Scientist: The target is a bacterial SPOR domain-containing protein: MPDAVKSRYVIQLERPGERVDMEFVRALLGGTGVELDAEYGPVPVNPGLGRFVVRGFASPEARALAERIPGIKFFADARQQPVD

The starting binder is an antibody Fv, numbered sequentially along each chain: VH: EVQLVESGGGVVQPGRSLRLSCAASGFTFSRNGMHWVRQAPGRGLEWVAVISVVDSRTHYVDSVKGRFTISRDNSKNTLYLQMNSLRAEDTAVYFCASESEDLPNTIEYWGQGTLVTVSS VL: DIQMTQSPSSLSASVGDRVTITCRASQSVNIWLNWYQQKPGKAPNLLIFAGSFLLSGVPSRFSGSGSGTEFTLTISSLQPEDFAAYYCLQTYSTPATFGQGTRLEIK

How does it sit?

Colleague: All structures and outcomes here are computational predictions, not assay results. In CDR-H3, VH E99 forms a salt bridge with target R51, VH P104 rests on target F75, and VH N105 meets target Q12 and V45. CDR-H1 reaches target E67 and K73, and CDR-H2 target E14, P16 and L49. VL mainly covers target P44 to N46.

Scientist: VH R57 lies against target P16, and VL Y92 against target P44 and V45. How would VH R57T + VL Y92F change engagement?

Colleague: Predicted engagement is essentially unchanged, so the start remains the running best. The threonine keeps target P16 and the phenylalanine meets target V45 and P47, but backbone hydrogen bonds to target E14 and Q12 disappear. The mutations' separate effects are unresolved.

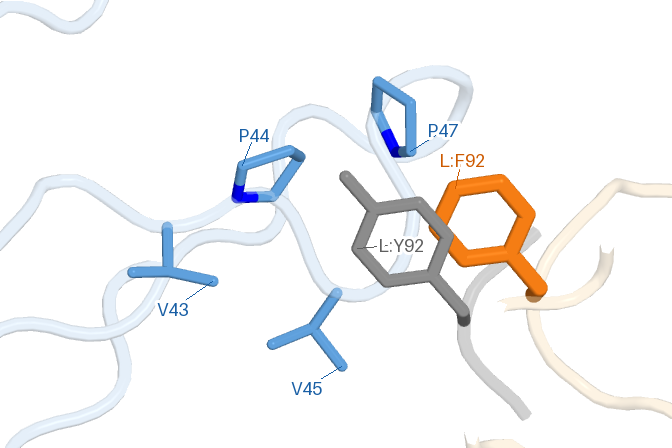
VL Y92F beside target V43, P44, V45 and P47, with the old side chain gray, the new orange and target residues blue. Throughout, dashed lines are the polar contacts of just the one model drawn; some don't hold up in repeat predictions, and the text doesn't count them.

Scientist: Framework residue VL F49 has no consistent target contact. Tighter or looser after VL F49W?

Colleague: Neither, really, in the prediction. The larger ring reaches target A78, but VH R31 loses its salt bridge with target E67, perhaps offsetting that.

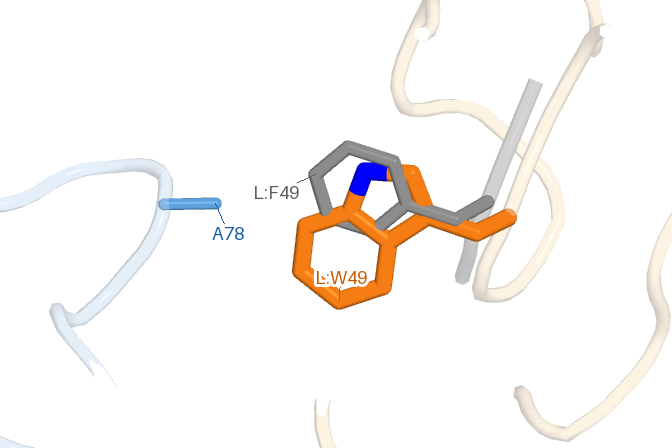
VL F49W with target A78.

Scientist: VH N105 touches target V45 and bonds through its backbone to target Q12. Should I order VH N105K?

Colleague: Predicted binding is far worse, and the mutant has no reliable placement. A long, positive lysine probably fits poorly so near target R51.

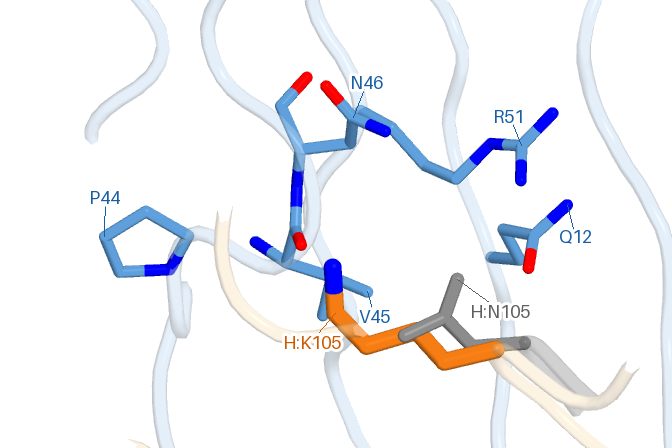
VH N105K overlaid on the earlier pose, with target Q12, V45 and R51.

Scientist: VH L103 grazes target F75, and VL F53 leans on target R79. What does VH L103H + VL F53A do to engagement?

Colleague: It strengthens predicted engagement, making this the running best. The histidine still grazes target F75, the alanine only brushes target Q80, and VH V54 loses its backbone bond to target E14. These contacts don't explain the gain, and neither mutation can be credited alone.

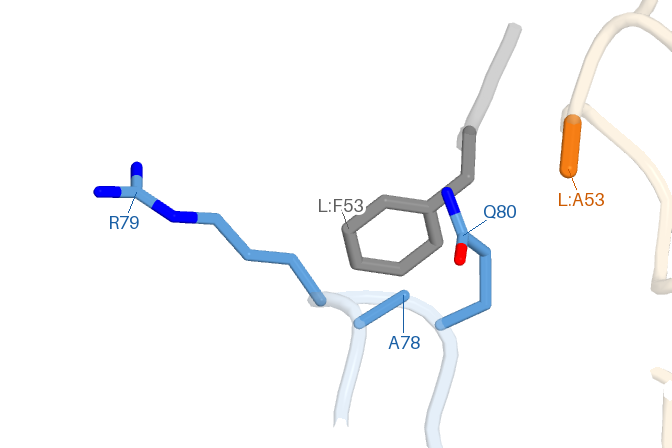
VL F53A with target A78, R79 and Q80.

Scientist: VH S100's backbone bonds to target K73, while VH E101 skims target K73 and F75. Tighter or looser with VH S100G + E101R?

Colleague: About the same, as modelled. Glycine keeps the bond, which needs no side chain, and arginine only skims target F74 and F75. VH N105 loses a hydrogen bond it now makes to target R51.

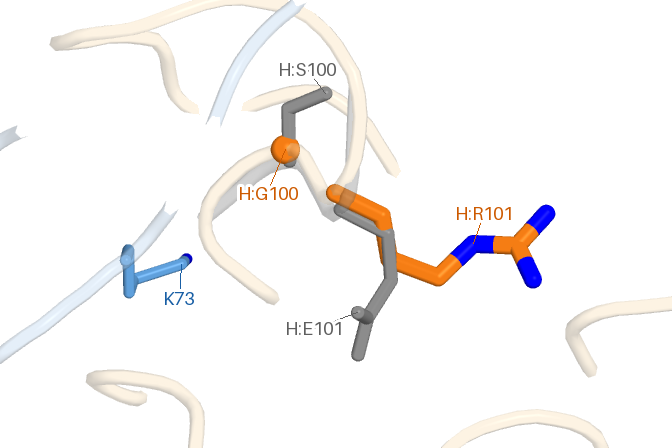
VH S100G + E101R with target K73.

Scientist: VL Y92 now covers target P44, V45 and P47. Would VL Y92M be a better order than the running best?

Colleague: Predicted binding is about the same. Methionine touches that patch only lightly, and VL T94 loses its hydrogen bond to target N46, so the site seems to tolerate looser packing.

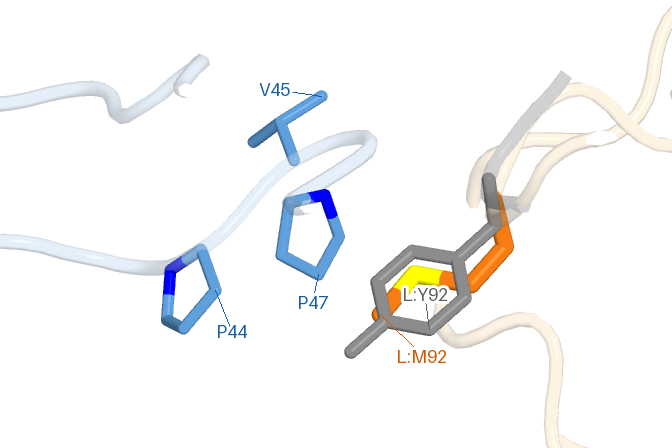
VL Y92M with target P44, V45 and P47.

Scientist: VH E99 pairs with target R51. How would VH E99Q affect engagement?

Colleague: It greatly weakens predicted engagement, leaving no dependable binding arrangement. Glutamine is similar in size but neutral, which suggests the charge pairing anchors the interface.

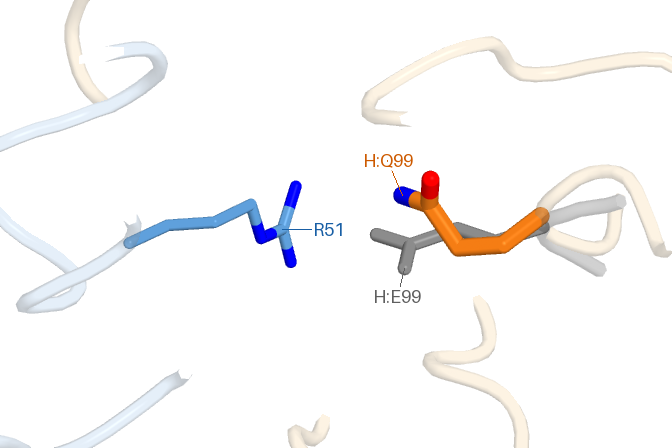
VH E99Q with target R51.

Scientist: VH P104 sits against target F75, and VL T91's backbone bonds to target N46. Tighter or looser after VH P104R + VL T91V?

Colleague: Looser, by prediction. Valine keeps the bond, arginine contacts target V10 and F75, and VH V54 gains contacts with target E14 and P70. However, VH N105 loses target V45 and R51. Removing proline may unsettle the loop, though either mutation could be responsible.

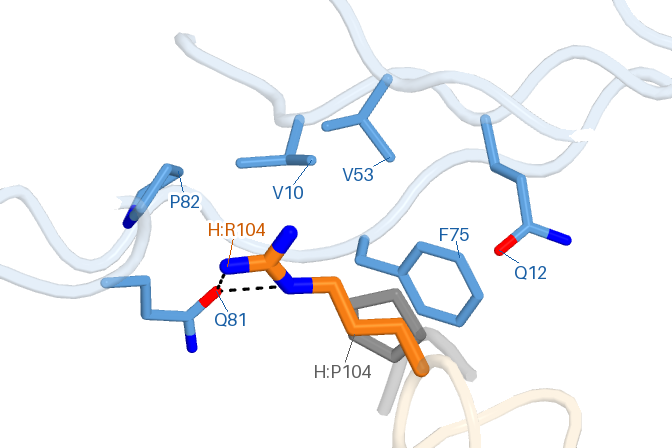
VH P104R with target V10, Q12, V53 and F75.

Scientist: Back at VL Y92, on target P44, V45 and P47, is VL Y92L worth ordering?

Colleague: It is expected to bind about equally. Leucine keeps only target V45, and side-chain bonds to target R51 and N46 are lost. Gains by VH V50 on target L49 and VH V54 on target E14 may compensate.

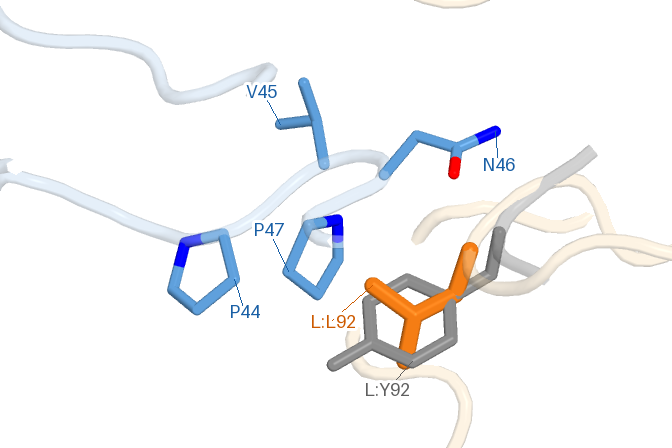
VL Y92L with target P44 through P47.

Scientist: At that same patch, how would VL Y92F alone change engagement?

Colleague: Predicted engagement strengthens, and this becomes the running best. Phenylalanine retains target P44, V45 and P47. This nonpolar surface plausibly prefers a ring without a hydroxyl, while methionine and leucine cover it less fully. The earlier pairing with VH R57T, on the starting design, shows no such gain.

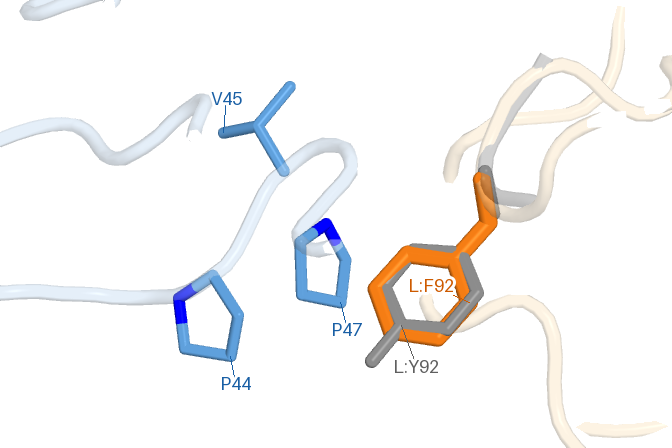
VL Y92F with target P44, V45 and P47.

Scientist: VH D102 brushes target F75, and VL F92 covers that patch. Tighter or looser with VH D102V + VL F92L?

Colleague: Much looser, the prediction says. Valine still brushes target F75, leucine keeps only target V45, and VH N105 loses target R51, although CDR-H2 gains contacts with target E14 and P70. Leucine merely matched tyrosine earlier, so losing the ring likely costs something, but losing the aspartate may too.

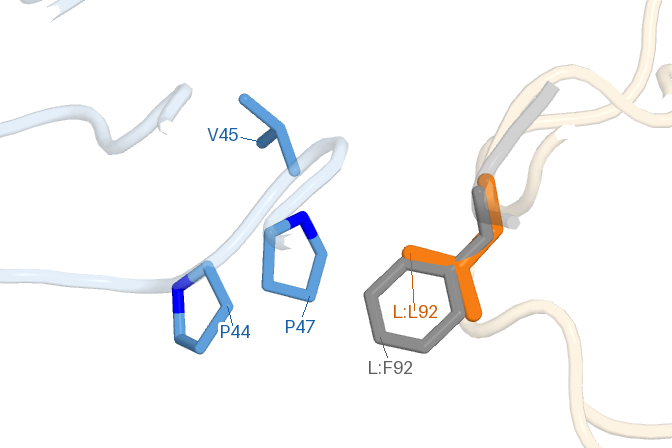
VL F92L with target P44, V45 and P47.

Scientist: VH S56, in CDR-H2, makes no lasting target contact. If I order VH S56N, does it bind better or worse?

Colleague: Neither, according to the prediction. Asparagine finds no steady partner either, probably why the exchange matters little.

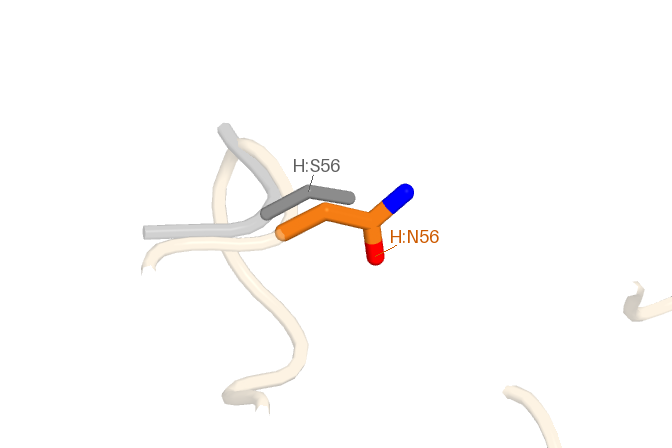
VH S56N, with no target residue near enough to draw.

Scientist: VH H103 lightly touches target F75. How does engagement respond to VH H103Y?

Colleague: Predicted engagement weakens. Tyrosine makes the same glancing contact, so the contacts leave the drop unexplained.

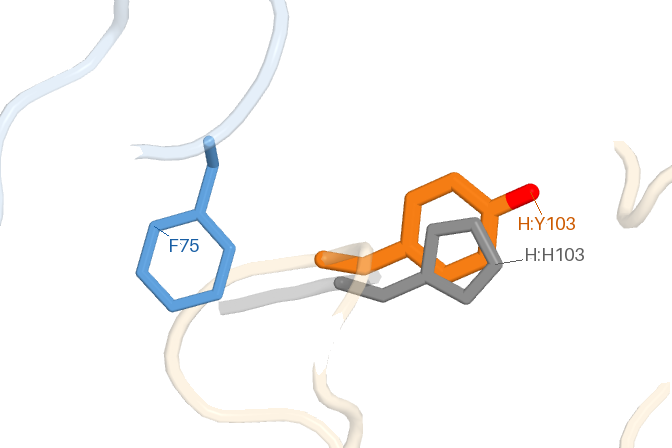
VH H103Y with target F75.

Scientist: VH R31 has a salt bridge with target E67. Tighter or looser after VH R31K?

Colleague: Neither, as computed. Lysine keeps the charge but only grazes target E67 and K73, suggesting this bridge matters less than the one to target R51.

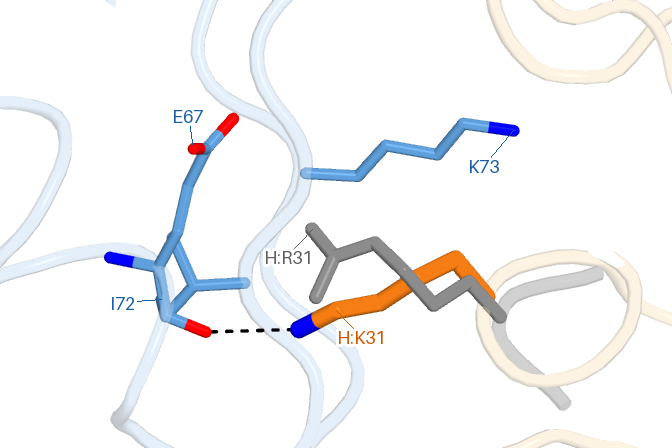
VH R31K with target E67, I72 and K73.

Scientist: VH N105 rests on target V45 and hydrogen-bonds to its backbone and to target R51. How does VH N105T compare, if I'm ordering?

Colleague: Predicted binding improves, giving a new running best. Threonine keeps the packing and the bond to target R51, and engages target Q12 through backbone and side chain. VH S100's bond to target K73 gives way to a salt bridge from VH E101, while VH P104 gains target V53 and VH V54 regains target E14. A compact residue offering both hydroxyl and methyl probably suits this partly polar site.

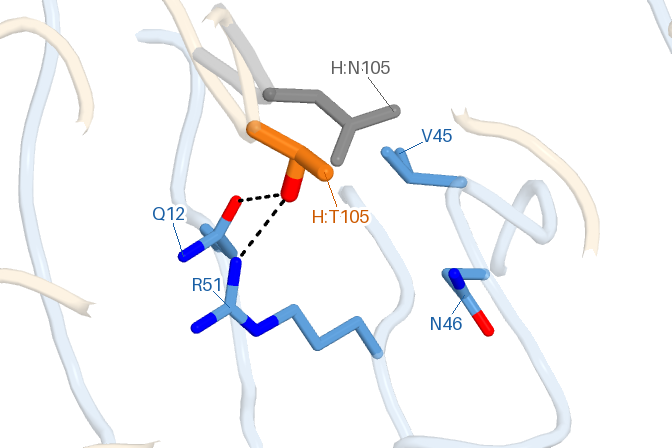
VH N105T with target Q12, V45, N46 and R51.

Scientist: VH S100 now just skims target K73 and F75. How would VH S100Q change engagement?

Colleague: Predicted engagement weakens sharply. The backbone bond to target K73 returns, but VH E101's salt bridge goes, as do VH T105's side-chain bonds to target Q12 and R51. Since glycine was tolerated in an earlier pair, the extra bulk may distort the loop.

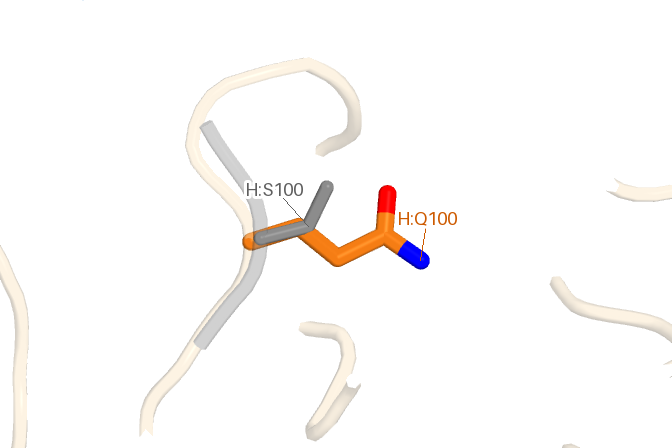
VH S100Q, with no target residue near enough to draw.

Scientist: Which design comes out best overall?

Colleague: The one carrying VH L103H + N105T and VL F53A + Y92F, with a confidently modelled interface and far better predicted binding than the start: VH: EVQLVESGGGVVQPGRSLRLSCAASGFTFSRNGMHWVRQAPGRGLEWVAVISVVDSRTHYVDSVKGRFTISRDNSKNTLYLQMNSLRAEDTAVYFCASESEDHPTTIEYWGQGTLVTVSS VL: DIQMTQSPSSLSASVGDRVTITCRASQSVNIWLNWYQQKPGKAPNLLIFAGSALLSGVPSRFSGSGSGTEFTLTISSLQPEDFAAYYCLQTFSTPATFGQGTRLEIK

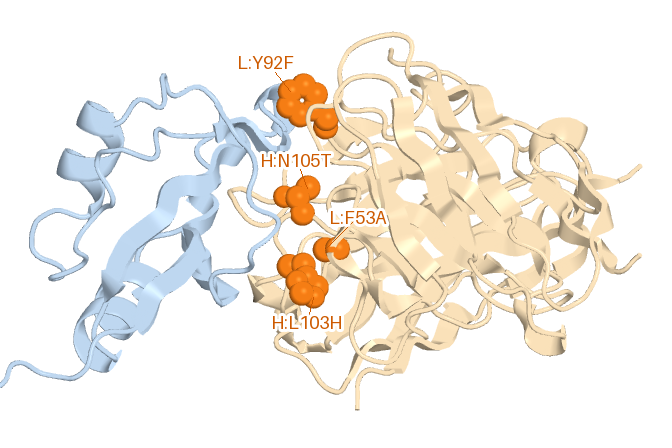
The final complex, with target pale blue, binder pale orange and side chains differing from the start as orange spheres.

Scientist: So what does this target want from a binder?

Colleague: The predictions favor a negative charge at VH 99 facing target R51, a small hydrogen-bonding threonine at VH 105 among target Q12, V45 and R51, and phenylalanine at VL 92 over target P44, V45 and P47. Around these, the best design keeps VH P104 against target V53 and F75, VH S52 and V54 at target E14, and VL W32 and T94 at target V45 and N46.

They disfavor neutralizing VH 99, lysine at VH 105, glutamine at VH 100 and tyrosine at VH 103. Replacing VH D102 or P104 is suspect, though each appears only in a double mutant. Even CDR-H3 residues with little target contact deserve care, probably because they position the ones that carry the interface.